Student: An arginine sits among hydrophobic side chains at this site on NrdR, a transcriptional repressor from Rickettsiales. The target sequence is: MKCPFCQSANISVKDSRETDNGRTIRRRRHCLSCKGRFTTFERIQTRKLFVVKRSGTKRPFDSSKILNSITTALRKRNFTSDQIDELTNKITLKIESSINKEIPSRTIGKLIMQELAKIDQVAYIRFASVYKDFATAQDFAKFISKIKK

Our 71-residue minibinder starts as: SDEDKERFAALLFDYLRSDDGRKKIFKEIEKKFGGSEEFKNLYNIFRILNDDDDFEIDLKEIKRAAYDAFD

The two are predicted to dock like this:
């Protein structure tokens, strides 16, 4: 493993903890050369997973796309990069823990919305309004009627 | 009232779909619903969206990121 800041291989592990009911190992790492600190998540990879797009096209699952979506949705919402990485890992684990070798893209969007709704209603509404692509004001009215007052 | 709920939802829907007129649409929302206790939470969420220029820019970027990831 190389430091993401200086590319040194001189990395120590400062802390290791099992998270997500033992399904993830979270490690706090320290570069001894540049003193940079970073966190890694280890998960069991059991099989190749594919995302089925709305068009029917299949593409390999890529967790970096989830990270990008969450980062954009939480932009300027007072969340640290560590919090965003942990949320991304939580969603990725749910997707990778499925028995199915294929997952519809709309299921991934639903998972992201479920987690955003727990942590930030502004980010939730922003993401849902783009992702659900409401066709009518009536459909949108039904969606917002479910939002906690 | 149910009529007020439908009117509020329609204005919020127009707000989200607009590219150029969001500030004008939100002034109408503020005028009609800005002091409402019934819609206080939803109004405040959309006020935050409207007041933060970086979040307004992000609607198009969220759409692009979602389509890159899922469509």
């Amino acid at each position: 493993m190389k430091c993401p800041f200086c590319q040194s291989a001189n990395i120590s592990v400062k802390d290791s903890r099992e998270t997500d009911n033992g399904r993830t190992i979270r490690r706090r790492r320290h570069c001894l050369s540049c003193k940079g600190r970073f966190t890694t998540f280890e998960r069991i990879q059991t099989r190749k997973l594919f995302v089925v797009k709305r068009s029917g096209t299949k593409r390999p699952f890529d967790s970096s796309k989830i990270l990008n979506s969450i980062t954009t949705a939480l932009r300027k919402r007072n969340f640290t990069s560590d919090q965003i990485d942990e949320l991304t890992n939580k969603i990725t684990l749910k997707i990778e823990s499925s028995i199915n070798k294929e997952i519809p893209s709309r299921t991934i969007g639903k998972l992201i919305m479920q987690e955003l709704a727990k942590i930030d209603q502004v980010a939730y509404i922003r993401f849902a309004s783009v992702y659900k692509d409401f066709a009518t004001a009536q459909d949108f009215a039904k969606f917002i009627s479910k939002i906690k007052k | 009232s149910d009529e007020d709920k439908e009117r509020f939802a329609a204005l919020l829907f127009d707000y989200l779909r607009s590219d150029d007129g969001r500030k004008k649409i939100f002034k109408e929302i503020e005028k009609k619903f800005g002091g409402s206790e019934e819609f206080k939470n939803l109004y405040n969420i959309f006020r935050i969206l409207n007041d933060d220029d970086d979040f307004e820019i992000d609607l198009k970027e969220i759409k692009r990121a979602a389509y890159d990831a899922f469509d």

What surrounds that arginine?

Tutor: The target's R126 shares a helix with V122, I125 and V130, and the binder's L49, D58 and I62 all reach it. Every structure and outcome here is computed, and none is measured. Each trial mutates the template, the best binder so far.

Student: The first trial makes F55Q and A66M. F55 grazes the target's R126, and A66 its S69. What happens?

Tutor: The modelled interaction gets much weaker, and no reliable pose emerges. Such light contacts explain little, though F55 may support the binder's fold, or methionine may be too long.

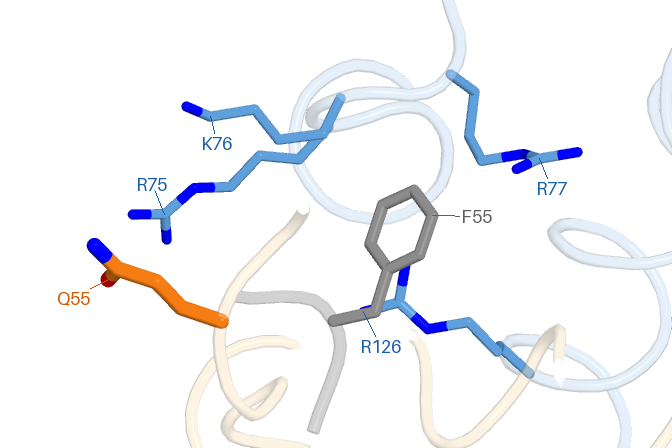
F55Q laid onto the earlier pose near the target's R75, K76, R77 and R126, with the old side chain gray, the new orange and target residues blue. Here and below, any dashes link polar atoms that lie close in one sampled model; some don't hold up in repeat predictions, and the text doesn't count them.

Student: What about E6K with D58N? E6 has no steady partner, while D58 forms salt bridges with the target's R75 and R126.

Tutor: It is a predicted loss, with an uncertain pose. Both mutations make the binder less negative, which may suit this basic target poorly, but their effects cannot be separated.

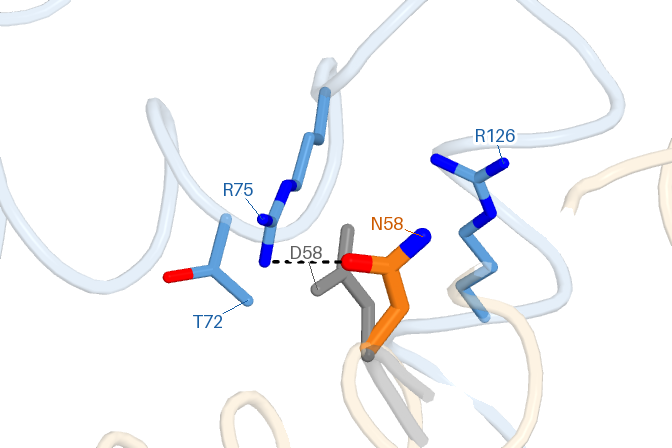
D58N with the target's T72, R75 and R126.

Student: Next come N41D and L42F. N41 hydrogen-bonds to the target's Q121 and K148 backbone, and L42 lies against its I144 and I147.

Tutor: The prediction hardly moves, so the template stays. D41 gives up those bonds and only brushes the target's K149, while F42 keeps both isoleucines. That patch seems to have room for a ring.

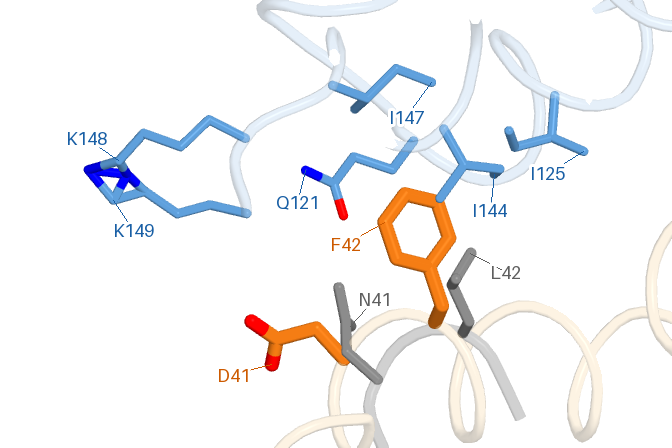
L42F and N41D with the target's Q121, I125, I144, I147, K148 and K149.

Student: And D54T with D68Y? D54 pairs with the target's K76, and D68's backbone bonds to its K53 and K65.

Tutor: This variant is far less likely to bind, by the model, and cannot be placed with confidence. Removing acids near target lysines plausibly costs electrostatic attraction.

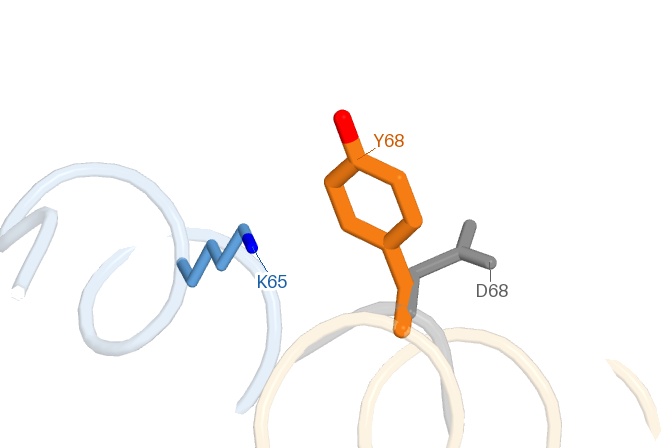
D68Y with the target's K65.

Student: Suppose we combine F55E and F70Y. F55 skims the target's R126, and F70 nestles against its S105, I108, I112 and Y131.

Tutor: That is far inferior by the score, with no dependable pose. Both trials replacing F55 with a polar residue fare badly, hinting at a structural role, though neither isolates it.

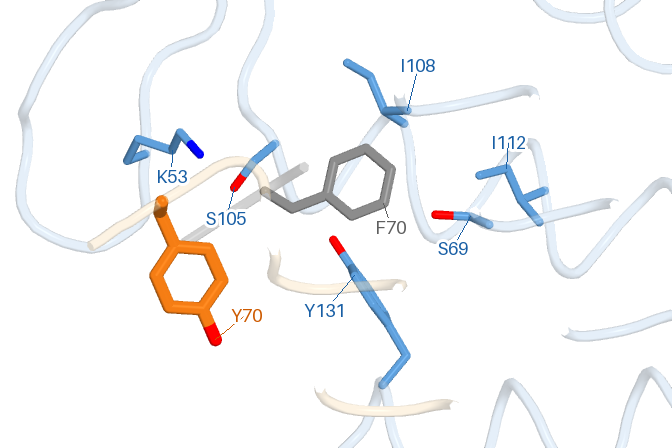
F70Y laid onto the earlier pose, with the target's K53, S69, S105, I108, I112 and Y131.

Student: How about N41E, I45F and A69V? N41 bonds to the target's Q121 and K148, I45 contacts its Q121, V122 and I125, and A69 meets its K53 and K65.

Tutor: We expect a weaker binder, and its placement is unresolved. A ring at 45 might crowd the target helix, but any of these mutations could be responsible.

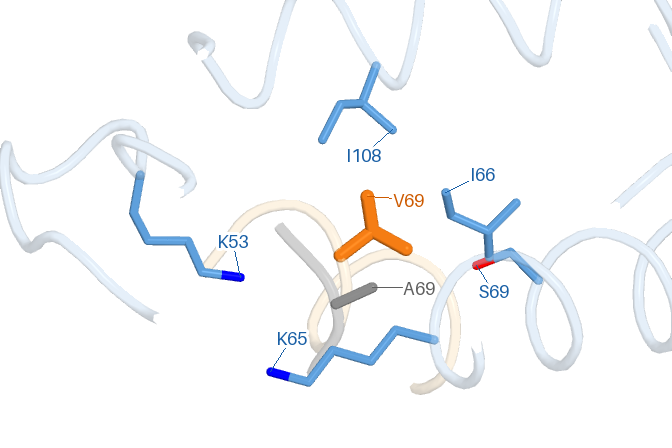
A69V with the target's K53, K65, I66, S69 and I108.

Student: Now take F13Y and I62L. F13 rests on the target's F134, T136, A137 and F140, and I62 on its T72, A73, R126, F127 and V130.

Tutor: The modelled interaction gets stronger, and both enter the template. Y13 keeps its packing and adds hydrogen bonds to the backbone of the target's F134 and A135. L62 retains the same neighbours. The hydroxyl is the visible addition, but leucine also favors helices and may contribute.

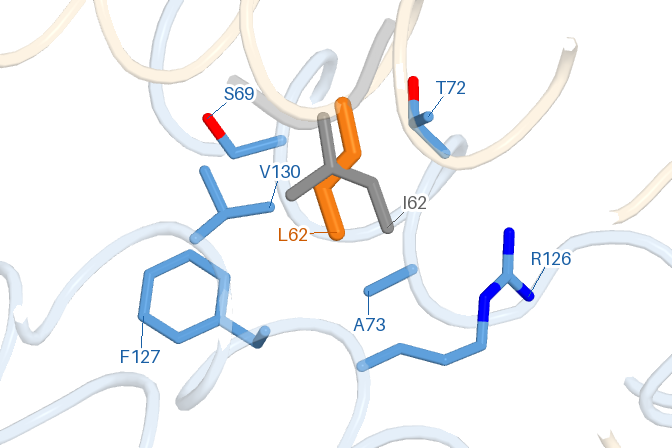
I62L with the target's S69, T72, A73, R126, F127 and V130.

Student: What do D4A and A65Q do? D4 has no lasting target contact, and A65 only just reaches the target's N68 and S69.

Tutor: They bring a predicted gain and are carried forward. A4 still has no partner, but Q65 hydrogen-bonds to the target's T72 and N68 backbone. The longer polar side chain probably bridges a gap, although the binder's E61 loses its salt bridge to the target's R75.

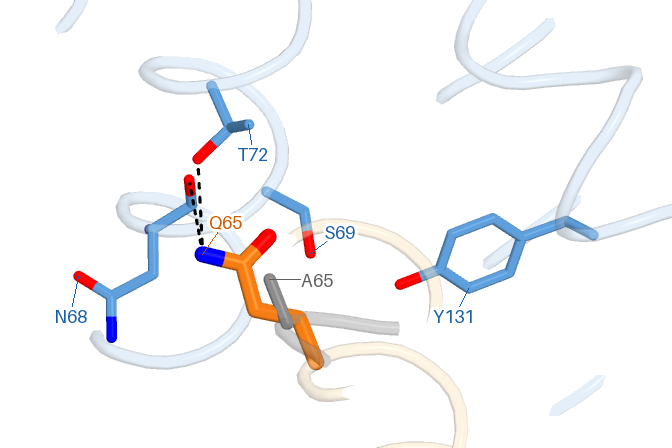
A65Q with the target's N68, S69, T72 and Y131.

Student: Consider A69Y, F70Y and D71Q. A69 touches the target's K65, F70 its R54, S105, I108 and G109, and D71 pairs with its R54.

Tutor: The result is superior by the score and becomes the template. Y69 stays against the target's K65 and bonds to its N68. Y70 bonds to the target's S69 and packs among its I108, I112, F127 and Y131, while Q71 gives up the salt bridge. Tyrosines seem to suit this partly polar surface, so F70Y's earlier setback may have come from F55E.

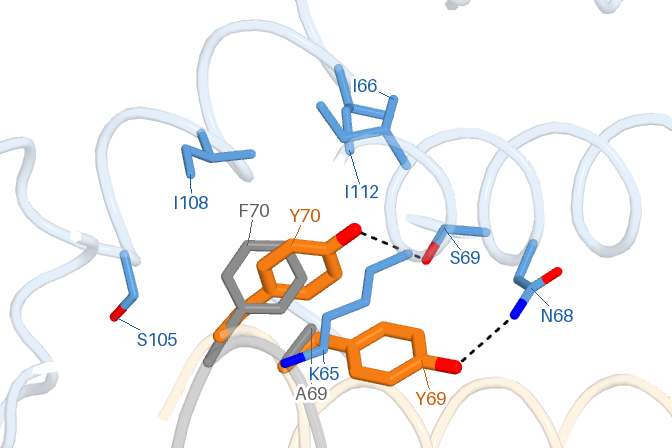
F70Y and A69Y with the target's K65, I66, N68, S69, S105, I108 and I112.

Student: Then F46R and Y69F? F46 leans on the target's I125, and Y69 has those contacts with its K65 and N68.

Tutor: The predicted loss is large, and no trustworthy pose remains. Arginine brings charge to a hydrophobic contact, and phenylalanine lacks the bonding hydroxyl. Either could matter.

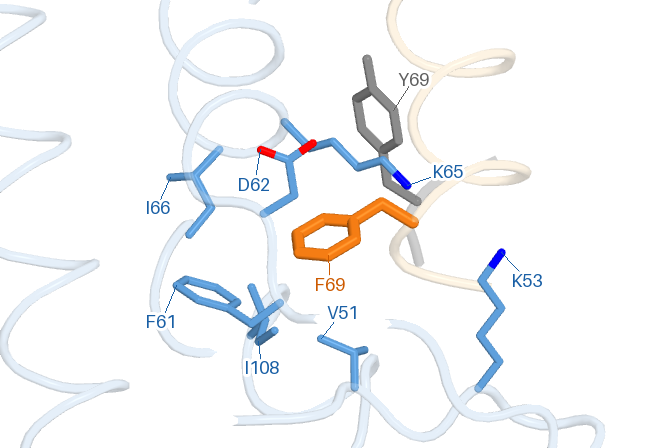
Y69F with the target's V51, K53, F61, D62, K65, I66 and I108.

Student: What of A10N with L62I? A10 grazes the target's A137, and L62 sits against its T72, R126, F127 and V130.

Tutor: This is expected to be a much weaker binder. Both positions keep their partners, and the binder's Y13 loses a bond to the target's T136 backbone, hardly enough to explain the drop. Both new residues favor helices less than those they replace, which may contribute.

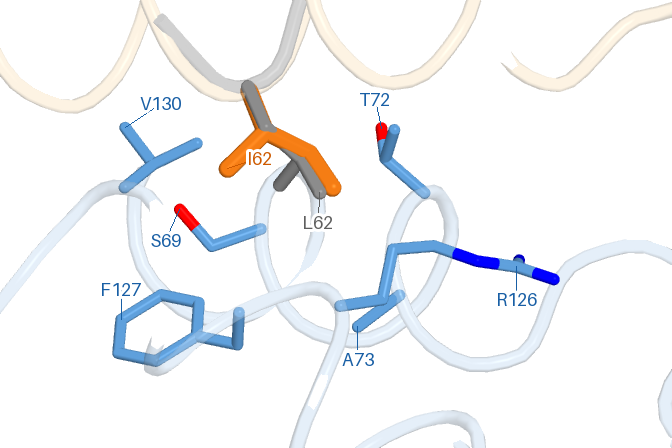
L62I with the target's S69, T72, A73, R126, F127 and V130.

Student: Next are L12V, I45S and E61D. L12 contacts the target's F140, I45 its Q121, V122 and I125, and E61 its T72.

Tutor: By the model, binding is less likely. All the shorter side chains make only glancing contact, and the binder's L16 also leaves the target's F140. Lost hydrophobic packing is a plausible cause.

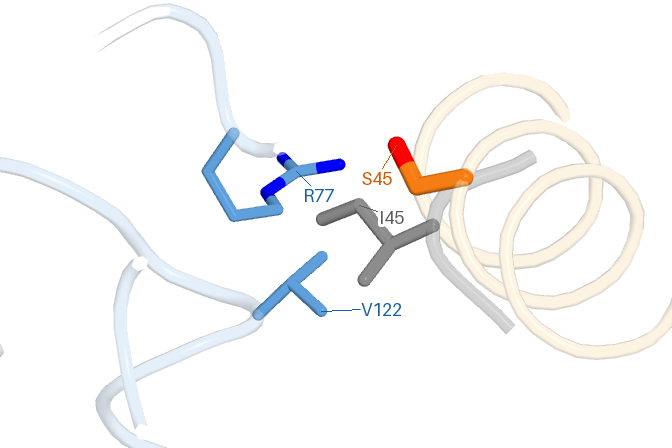
I45S, with the old binder laid onto the new pose, beside the target's R77 and V122.

Student: And R17I with L49E? R17 brushes the target's F134, and L49 covers its V122.

Tutor: The modelled interaction weakens sharply. I17 finds no steady partner. E49 forms salt bridges with the target's R77 and R126 but leaves V122, and the binder's Y13 and N41 lose hydrogen bonds. The new ion pairs apparently cannot compensate.

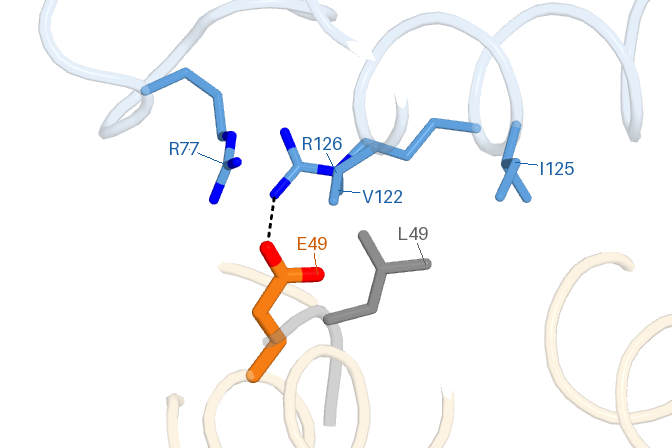
L49E with the target's R77, V122, I125 and R126.

Student: What if L49E comes with Q71N? L49 again starts on the target's V122, and Q71 lightly meets its K53, R54 and S105.

Tutor: That is far inferior by the score. E49 makes the same salt bridges, N71 bonds to the target's R54 and S105, and the binder's Y13 again loses bonds. As the shared mutation, L49E is the likeliest cause, perhaps because it buries charge beside a valine.

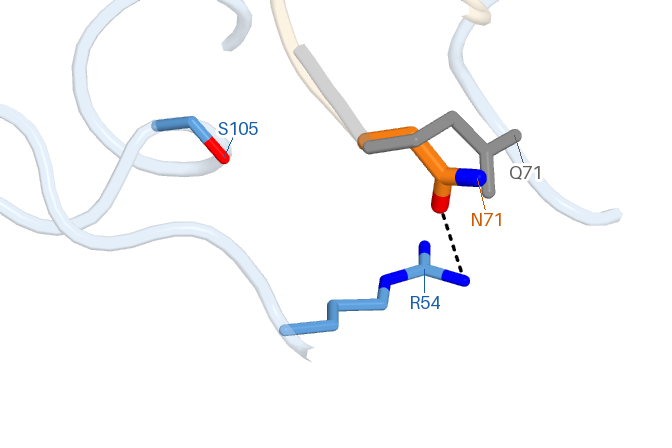
Q71N with the target's R54 and S105.

Student: How do A10R and F46M fare? A10 skims the target's A137, and F46 lies on its I125.

Tutor: They give a predicted loss. R10 still only skims, and M46 has no stable target contact. A flexible chain may fill that space less well than a ring, though position 10 may also prefer alanine.

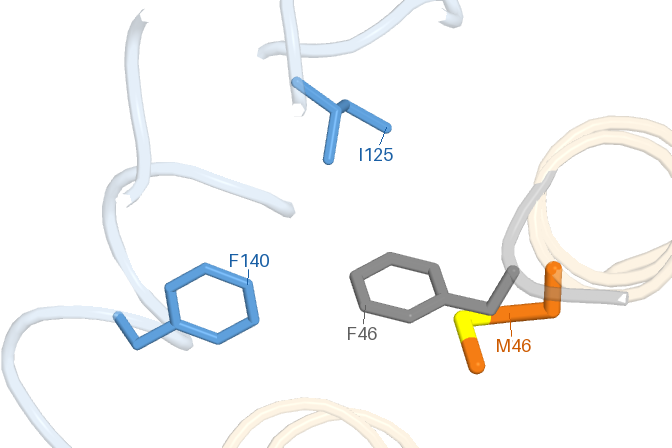
F46M with the target's I125 and F140.

Student: Take K32R and Q71D. K32 has no steady partner, and Q71 just reaches the target's K53, R54 and S105.

Tutor: The modelled interaction is essentially unchanged, and the template stands. R32 stays unengaged, and D71 makes the same faint contacts without a salt bridge. Neither side chain appears to carry much load.

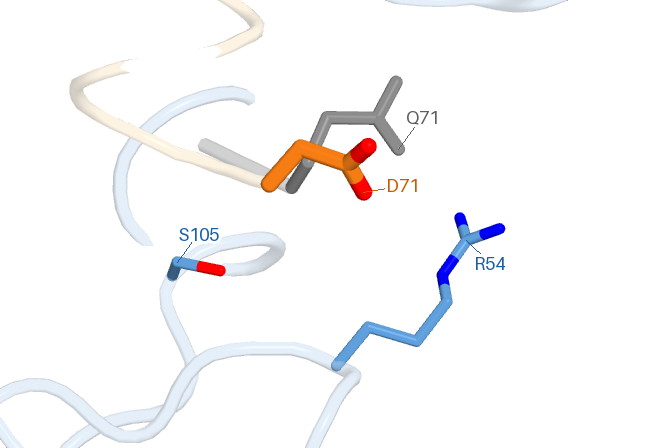
Q71D with the target's R54 and S105.

Student: What about Y13L, L42A and D54E? Y13 bonds to the target's backbone from F134 to T136 and packs there and on A137 and F140. L42 touches the target's I144 and I147, and D54 pairs with its K76.

Tutor: A weaker binder is expected. Of those target partners, L13 keeps only F140 and A42 only I144, while E54 preserves the salt bridge. That points toward the smaller side chains, without separating them.

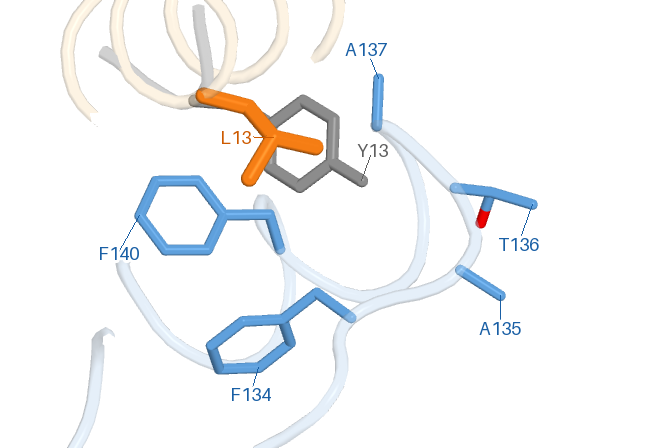
Y13L with the target's F134, A135, T136, A137 and F140.

Student: And D58N with A66V? D58 pairs with the target's R75, and A66 touches its V130.

Tutor: This pair is more likely to bind, by the model, and both are kept. N58 trades the salt bridge for a hydrogen bond to the target's T72 backbone. V66 spreads across its F127, V130 and Y131, plausibly filling a hollow that alanine leaves open. D58N's earlier loss may therefore reflect E6K or the older template.

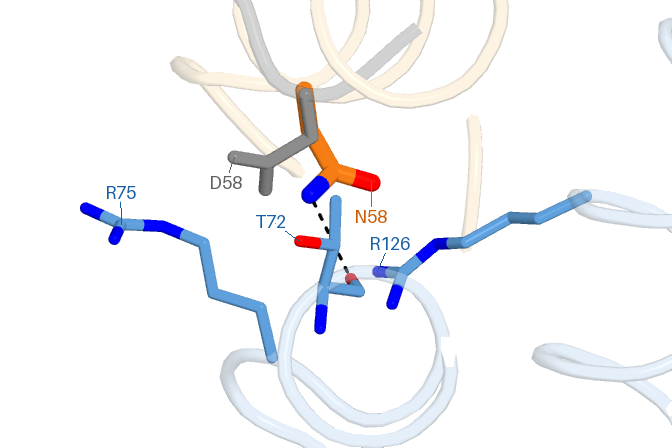
D58N with the target's T72, R75 and R126.

Student: Which design is best overall?

Tutor: That one, with a confidently modelled interface and a large predicted gain over the start. It carries D4A, F13Y, D58N, I62L, A65Q, A66V, A69Y, F70Y and D71Q, and reads: SDEAKERFAALLYDYLRSDDGRKKIFKEIEKKFGGSEEFKNLYNIFRILNDDDDFEINLKELKRQVYDYYQ

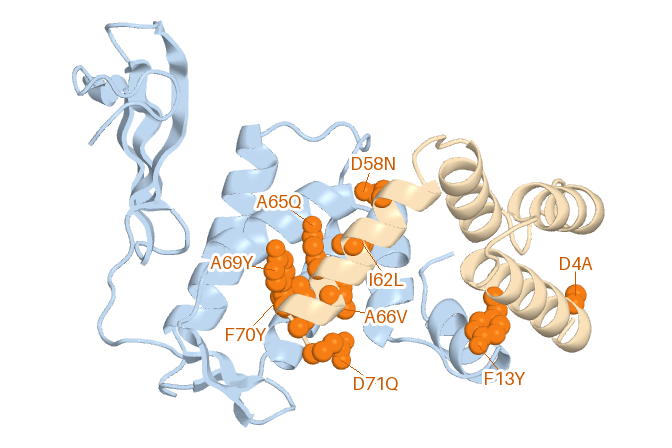
The final complex, with the target pale blue, the binder pale orange and side chains that differ from the start as orange spheres.

Student: So what does this target want?

Tutor: The predictions favor hydrophobic packing edged with hydrogen bonds, though mutations come in groups, so individual credit is inferred. Binder positions 12, 42, 45, 46 and 49 want sizeable nonpolar side chains against the target's V122, I125, F140, I144 and I147. Leucine at 62 and valine at 66 suit the surface around its F127.

Tyrosines at binder positions 13, 69 and 70 both pack and bond, while Q65 and N58 meet the target near T72. An acid at 54 pairs with the target's K76, and position 71 accepts glutamine or aspartate.

The predictions discourage shrinking the packing residues, making F55 polar, replacing A10, or putting charge at 46 or 49, even when it offers a salt bridge to the target's R126.